Designing a minibinder against a Gordonia DUF1801 protein

The target is a DUF1801 domain-containing protein from Gordonia, possibly one domain of a longer chain. Its site is made mostly of strands and loops, with arginines, lysines and tyrosines prominent among them.

Target sequence: MRPSEAPIEEVLDRAVGPRRDEADELVALLGEISGHRPVLWAGRMIGFGEYEYRYASGHGGRAPELAFAPGPKNHTIYLVSDFATQWPDLIDRLGKCRVAKSCLHVTRLRDVDLAVLTTLLERSLAQTRSSHGG

Starting binder, 69 residues: QNEIEEMRYEVIRIDGKPYVLVILELEDGKKLIFIKPLKNEDDAESGADEILPKVNQGYYDDYYKYIEQ

Predicted complex (target, then binder):
């Protein structure tokens, strides 16, 4: 994916009502966890940090170490593949969410335990850095 | 070096059933196109957002793909 110098407001304003302030909170949280500034990726993700990946075919690219995508109906938080299988106890304690393979969909940030979410993000970041950053 | 510059999506209907069409625009002007069925049109954005990690997992070499929910 290509990082951009375009303003993150291009996607932040997709979050409406109470989710707009929650998107700002996620920017602050992911920034604190990662130690990186927010960057717009692929015209969609607000990403923090960067790593390189390479397929067995030899094709590769870049991805953010942490990211989320704000939206009018929910926040999409990107985590390592199969995070719910890796940390089922954290998912059980997290609160109201939908889980996909590499995505956590959260309608309202106030409906999840922020300390549990922080732990998930920290573990996902550590796994990404261990696998790609050395 | 032929990375995704932008993702966009739209809802389409095939035989009255909703799908999300996800378009990934690459640096060289090529497009990767994914079609995913939806249970509800309101799920289009979250459905599209799930495609980007799949590209990072090696689906990048397909220029279109049908993805089931």
């Amino acid at each position: 994916m290509r990082p951009s110098e375009a303003p993150i407001e291009e996607v932040l304003d997709r979050a409406v009502g109470p989710r707009r302030d929650e998107a700002d909170e996620l920017v602050a949280l992911l920034g604190e966890i990662s130690g990186h500034r927010p960057v717009l990726w692929a015209g969609r993700m607000i990403g923090f940090g960067e790593y390189e990946y390479r397929y067995a075919s030899g094709h590769g690219g870049r991805a953010p170490e942490l990211a989320f995508a704000p939206g009018p109906k929910n926040h999409t938080i990107y985590l390592v593949s199969d995070f719910a299988t890796q940390w089922p106890d954290l998912i059980d304690r997290l609160g109201k969410c939908r889980v996909a393979k590499s995505c956590l969909h959260v309608t309202r940030l106030r409906d999840v335990d922020l300390a549990v979410l922080t732990t998930l993000l920290e573990r996902s970041l550590a796994q990404t850095r261990s696998s790609h950053g050395g | 070096q032929n990375e995704i510059e932008e993702m966009r999506y739209e809802v389409i209907r095939i035989d009255g059933k909703p799908y999300v069409l996800v378009i990934l625009e690459l640096e060289d002007g090529k497009k990767l196109i994914f079609i995913k069925p939806l249970k509800n049109e309101d799920d289009a954005e979250s459905g599209a957002d799930e495609i980007l990690p799949k590209v990072n997992q090696g689906y990048y070499d397909d220029y279109y793909k049908y993805i089931e929910q």

Every structure and outcome here is a computer prediction, and none is measured. Each variant is made from, and compared with, the best design so far. Swaps are always in the binder, and target residues are marked as such.

1. Binder Tyr9 hydrogen-bonds to target Arg14, while Asp49, in the first helix, pairs with target Arg44 and hydrogen-bonds to target Thr76 and Tyr78. Is Tyr9Arg + Asp49Lys predicted to be an improvement? Result: no, a large step backward. The model finds no reliable way to dock it. Both swaps bring positive charge toward target arginines, so repulsion is a likely cause.

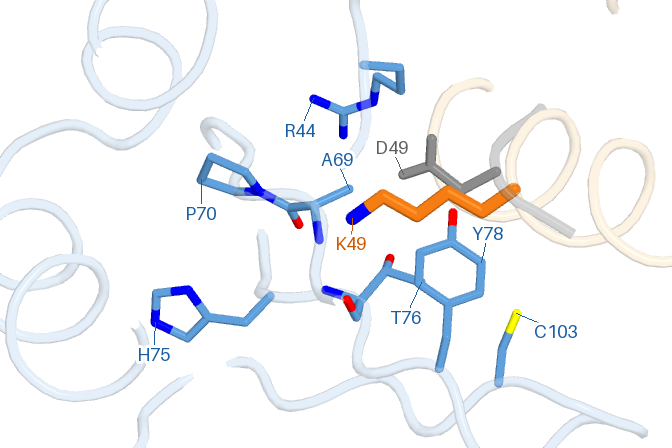
Asp49Lys on the earlier design's pose near target Arg44, Thr76 and Tyr78, with the old side chain gray, the new one orange and target residues blue. In every panel, a dashed line is a polar contact in that particular model; a bond that most other predictions lack is treated as absent in the text.

2. Binder Glu3 forms a salt bridge with target Arg62, and Asn56 touches target Met1 and hydrogen-bonds to target Tyr53. Up, down or flat: predicted binding after Glu3Gln + Asn56Ser? Result: down. Gln3 keeps the hydrogen bonds to the target backbone but loses the salt bridge, and Ser56 no longer reaches target Met1. Either the lost charge or the shorter reach could be responsible.

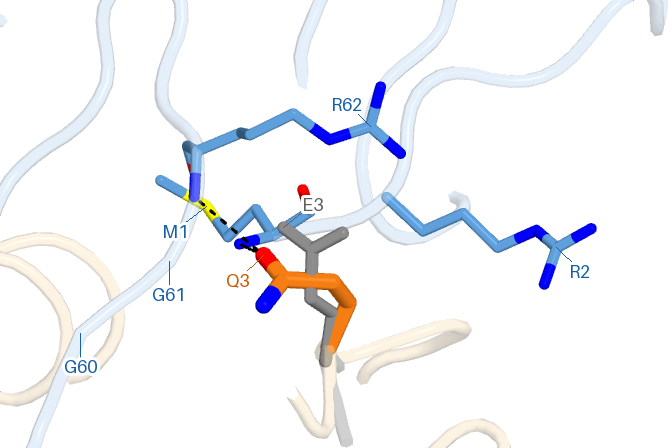
Glu3Gln beside target Met1, Arg2 and Arg62.

3. Binder Pro53, in the first helix, rests against target Tyr78 and Ser102. Does Pro53Arg weaken the predicted hold? Result: yes, greatly. No dependable complex emerges, probably because a long, charged side chain cannot fit where the compact ring sits.

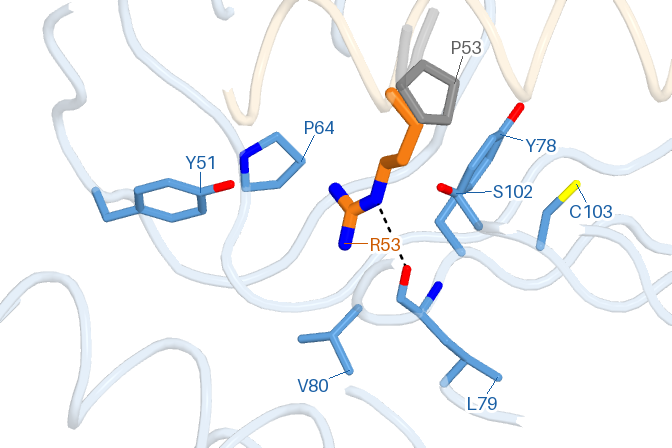
Pro53Arg near target Tyr78, Ser102 and Cys103.

4. Binder Asp42 lies against target Lys73, and Gln57 hydrogen-bonds to target Ser102. Should Asp42Glu + Gln57His come out ahead in the prediction? Result: no, roughly equal, and neither swap is kept. Glu42 still touches target Lys73, while His57 trades its bond to target Ser102 for contact with target Tyr53 and Tyr55. The exchange may simply balance.

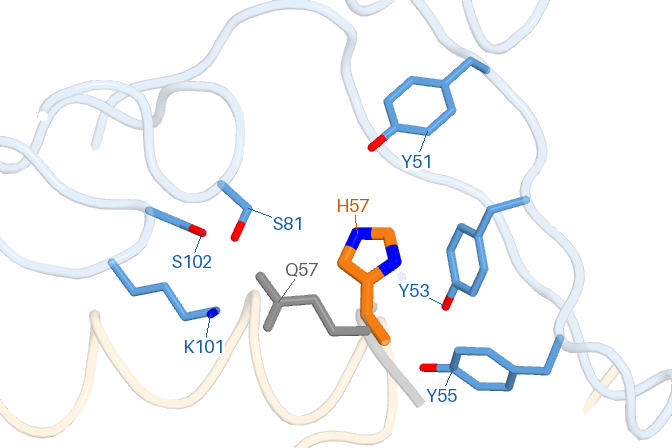
Gln57His among target Tyr53, Tyr55 and Ser102.

5. Binder Glu3 pairs with target Arg62, and Glu45 with target Arg14 and Arg44. Which way does computed binding move with Glu3Trp + Glu45Asp? Result: far down, with no trustworthy pose. Tryptophan replaces a charge with bulk and aspartate shortens an acid's reach, but their effects cannot be separated here.

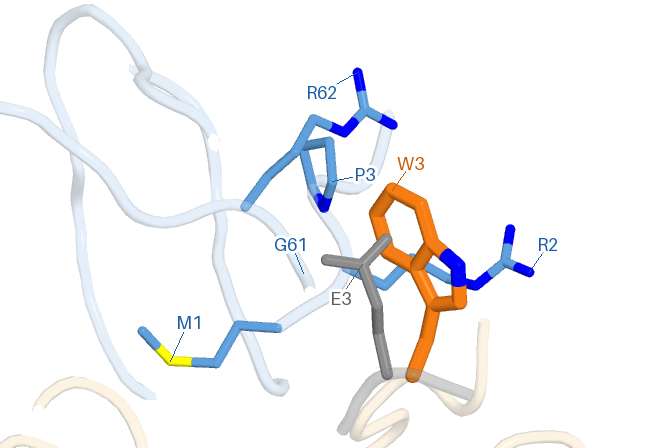
Glu3Trp near target Met1, Arg2 and Arg62.

6. Besides the Glu3 pairing with target Arg62, binder Glu27 forms a salt bridge with target Arg2. Does Glu3Pro + Glu27Lys loosen the modelled grip? Result: yes, severely. The binder can no longer be placed with confidence. Plausibly, both arginines lose their partners and one now faces a like charge.

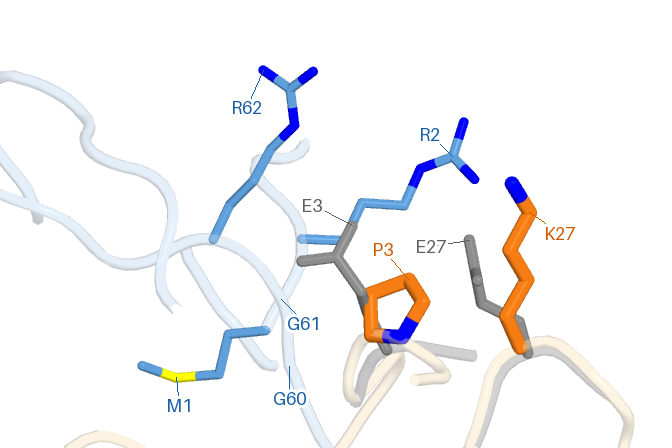
Glu3Pro and Glu27Lys with target Met1, Arg2 and Arg62.

7. In the binder's first strand, Glu5 leans on target Arg2, and Glu6 grazes target Ala42 and Gly43. Is Glu5Pro + Glu6Asp expected to do better? Result: no, much worse, without a credible docked structure. Proline lacks a backbone NH and suits strands poorly, so it may distort the stretch where binder Ile4 and Met7 bond to the target backbone.

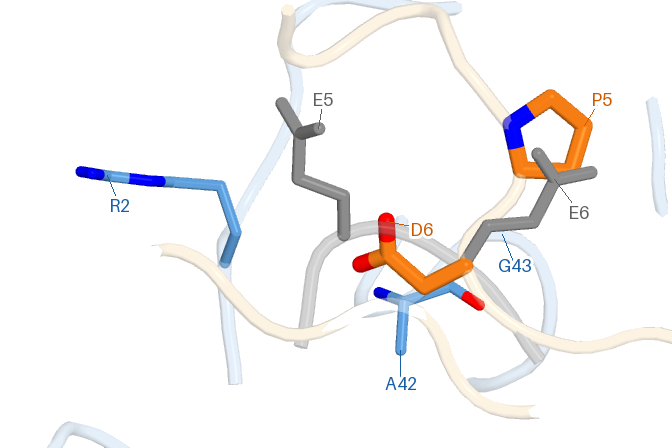
Glu5Pro and Glu6Asp on the earlier design's pose, by target Arg2, Ala42 and Gly43.

8. Binder Met7 bonds backbone to backbone with target Ala42 and lies against target Arg44, while Asp42 touches target Lys73. Does predicted binding rise, fall or hold with Met7Ile + Asp42Glu? Result: it falls. Ile7 keeps the backbone bond but loses target Arg44, and Glu42 only brushes target Lys73. Since Asp42Glu appears in the neutral variant 4, the shorter, branched isoleucine is the likelier cause, though it is not tested alone.

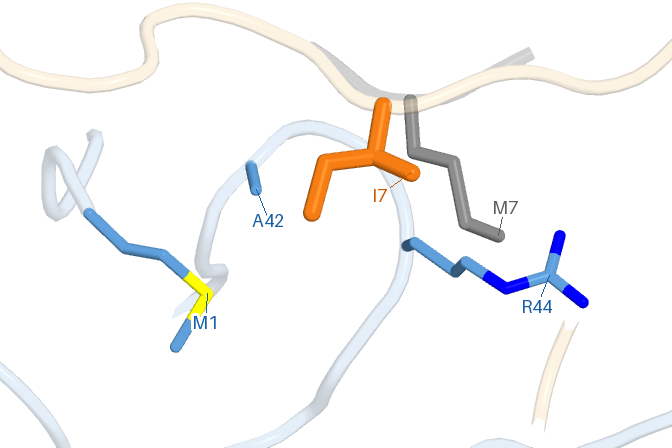
Met7Ile beside target Met1, Ala42 and Arg44.

9. Binder Ile4, in the opening loop, nestles against target Met1 and bonds to the backbone of target Arg2. Does Ile4Met reduce the predicted hold? Result: yes, sharply. No convincing pose remains. Both residues are hydrophobic, so shape probably matters: branched isoleucine may steady the extended backbone better than flexible methionine.

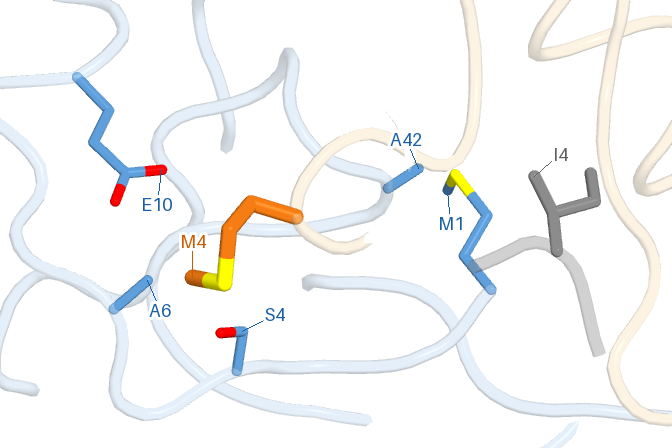
Ile4Met on the earlier design's pose, near target Met1, Ala6 and Ala42.

10. Binder Tyr59, in the second helix, has no lasting contact with the target. Is Tyr59Glu a predicted improvement? Result: yes, and it becomes the best design so far. Glu59 only skims target Lys101, so direct contact explains little, but attraction between opposite charges may act across the gap.

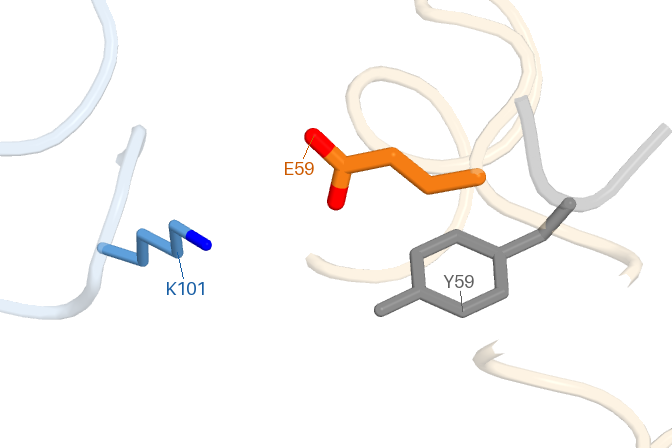
Tyr59Glu with target Lys101.

11. Binder Gln1 touches target Gly60 and hydrogen-bonds to its backbone. Up, down or flat for computed binding after Gln1Asp? Result: down. Asp1 still touches that glycine but loses the hydrogen bond, and binder Asp49 loses its bond to target Thr76. In this design, the new acid seems to gain nothing in return.

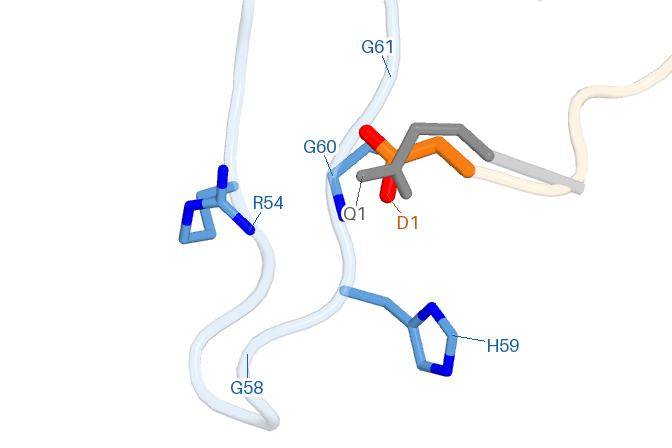
Gln1Asp near target Arg54, Gly60 and Gly61.

12. Binder Glu5 rests on target Arg2, and Glu6 hardly meets target Ala42. Does Glu5Leu + Glu6Lys weaken the modelled hold? Result: no, it is about the same, and the swaps are not kept. Leu5 and Lys6 make the same contacts as before. Neither position appears to need an acid, which fits a backbone problem in variant 7.

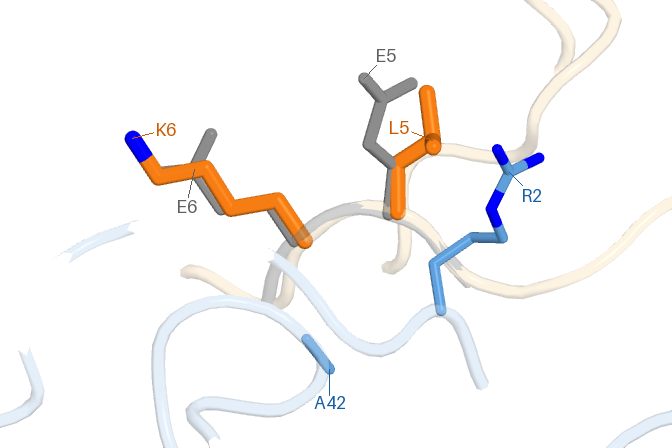
Glu5Leu and Glu6Lys beside target Arg2 and Ala42.

13. In the best design so far, binder Tyr9 no longer touches the target consistently. Does the model favor Tyr9Phe? Result: no, a step backward. Phe9 settles against target Arg44, and binder Asp49 gains a hydrogen bond to target Tyr78. These gains do not explain the decline, though the missing hydroxyl may matter in some other way.

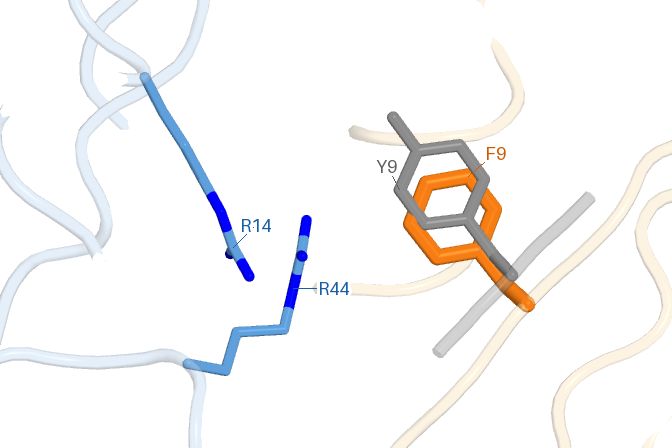
Tyr9Phe near target Arg14 and Arg44.

14. In the binder's first helix, Glu45 now pairs with target Arg44, while Ser46 hydrogen-bonds to target Arg98 and touches target His105. Where does predicted binding go with Glu45Leu + Ser46Thr? Result: up, and both swaps are carried forward. Leu45 lies against target Arg44 without a salt bridge, and Thr46 bonds to target Asn74 while still touching target His105. Leucine may suit the arginine's hydrocarbon stem while binder Asp49 answers its charge, but the credit belongs to the pair of swaps.

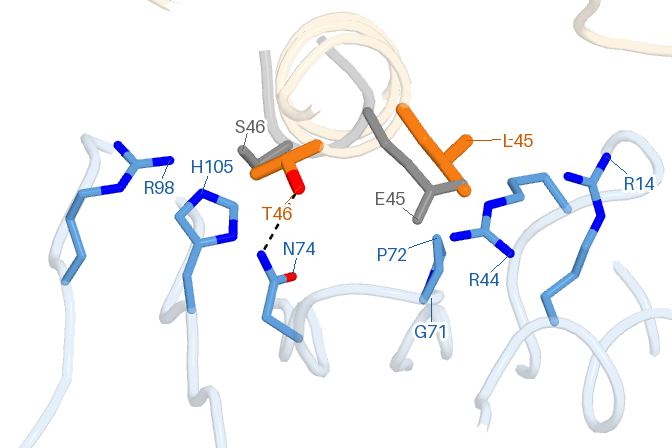
Glu45Leu and Ser46Thr among target Arg44, Asn74, Arg98 and His105.

15. Binder Glu27 pairs with target Arg2, and Asp49 pairs with target Arg44 while touching target Thr76 and Tyr78. Does Glu27Arg + Asp49Glu cost the binder some of its predicted grip? Result: yes, a great deal, and no reliable complex forms. As in variant 6, position 27 turns positive beside an arginine. The longer acid at 49 may also fit poorly.

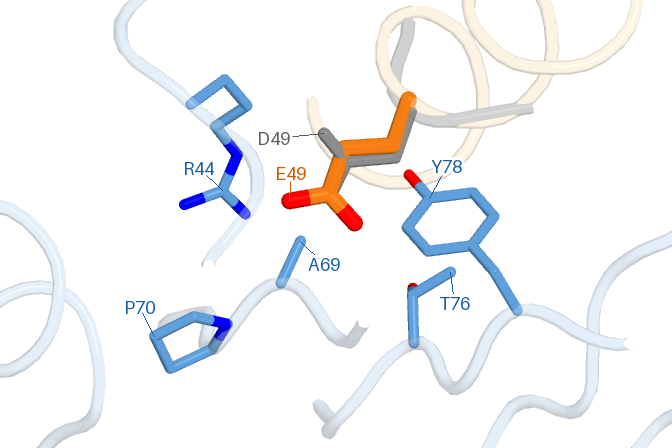
Asp49Glu on the earlier design's pose, near target Arg44, Thr76 and Tyr78.

16. Binder Gln1 now touches target Gly60 and bonds to the backbone of target Gly61, and Glu5 still leans on target Arg2. Is Gln1Asp + Glu5Ile predicted to beat the best design so far? Result: yes, and both swaps are kept. Asp1 forms a salt bridge with target Arg54, and Ile5 stays against target Arg2. Elsewhere, binder Asn56 bonds to target Tyr51 and binder Asp61 meets target Tyr55. Gln1Asp alone fares worse in variant 11, so strand-favoring isoleucine, or the swaps at 45 and 46, may help the acid find its partner.

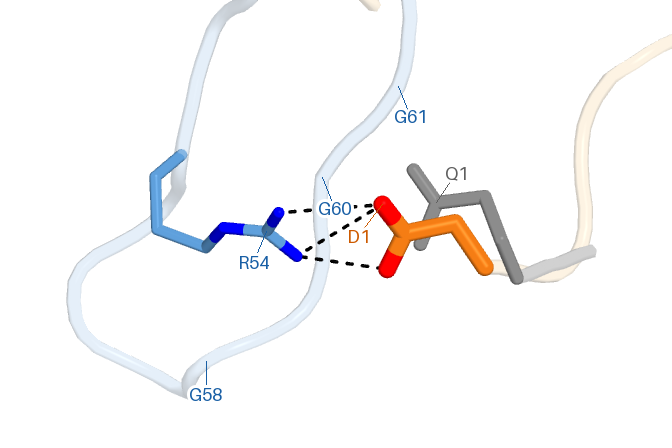
Gln1Asp with target Arg54, Gly60 and Gly61.

17. Binder Leu45 lies on target Arg44, and Thr46 bonds to target Asn74 and touches target His105. Up, down or flat: expected binding after Leu45Glu + Thr46Glu? Result: down. Glu45 pairs with target Arg14 and Arg44, and Glu46 with target Arg98. However, binder Glu50 loses its salt bridge to that same Arg98, and binder Asp42 and Asp43 let go of target Lys73. The added acids may compete with those already on this helix.

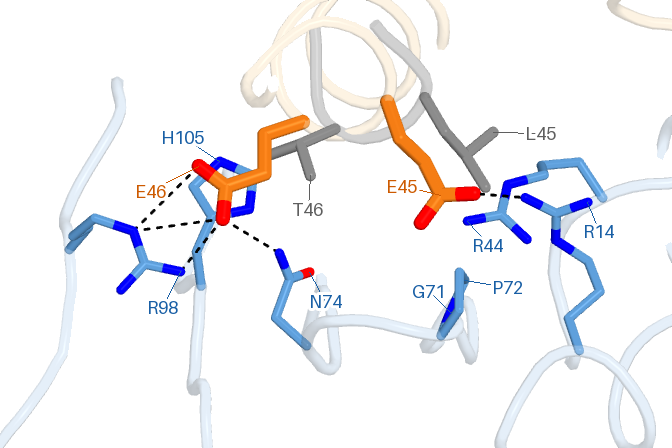
Leu45Glu and Thr46Glu among target Arg14, Arg44, Asn74 and Arg98.

The best design overall is variant 16, which carries Gln1Asp + Glu5Ile + Glu45Leu + Ser46Thr + Tyr59Glu. It is predicted to bind far better than the starting design, with a confidently modelled interface.

Final binder: DNEIIEMRYEVIRIDGKPYVLVILELEDGKKLIFIKPLKNEDDALTGADEILPKVNQGEYDDYYKYIEQ

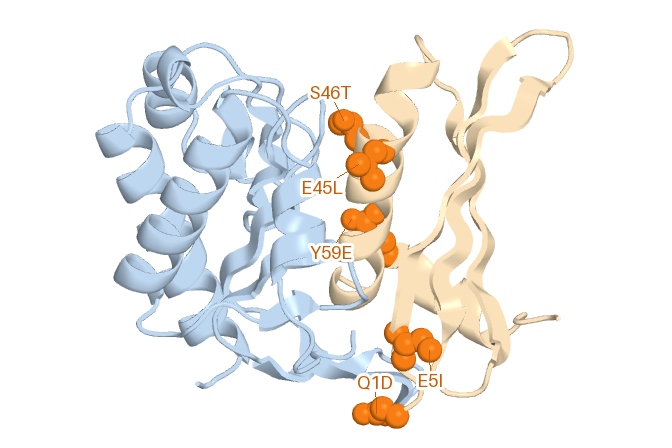
The whole final complex, with the target pale blue, the binder pale orange and the side chains that differ from the start as orange spheres.

What does this target want from a binder? The predictions favor acids placed to meet its positive side chains. Binder Glu3 pairs with target Arg62, Glu27 with target Arg2, Asp43 with target Lys73, Asp49 with target Arg44, Glu50 with target Arg98, and Glu59 with target Lys101. Binder Asp1 joins them at target Arg54, though its value depends on the rest of the design.

They also favor an extended opening stretch, with binder Ile4 and Met7 bonded to the target backbone and a hydrophobic residue accepted at 5. On the binder's first helix, they prefer compact Pro53 against target Tyr78, uncharged Leu45 and Thr46 together, and Asn56 reaching target Tyr51 and Tyr53. Tyrosine fares better than phenylalanine at binder position 9.

The single swaps argue against methionine at binder position 4 and arginine at 53. With less certainty, the combined swaps argue against positive charge at 27 or 49, losing the acid at 3, proline in the first strand, and crowding more acids into 45 and 46. In these predictions, an acid appears most useful where it has a partner of its own.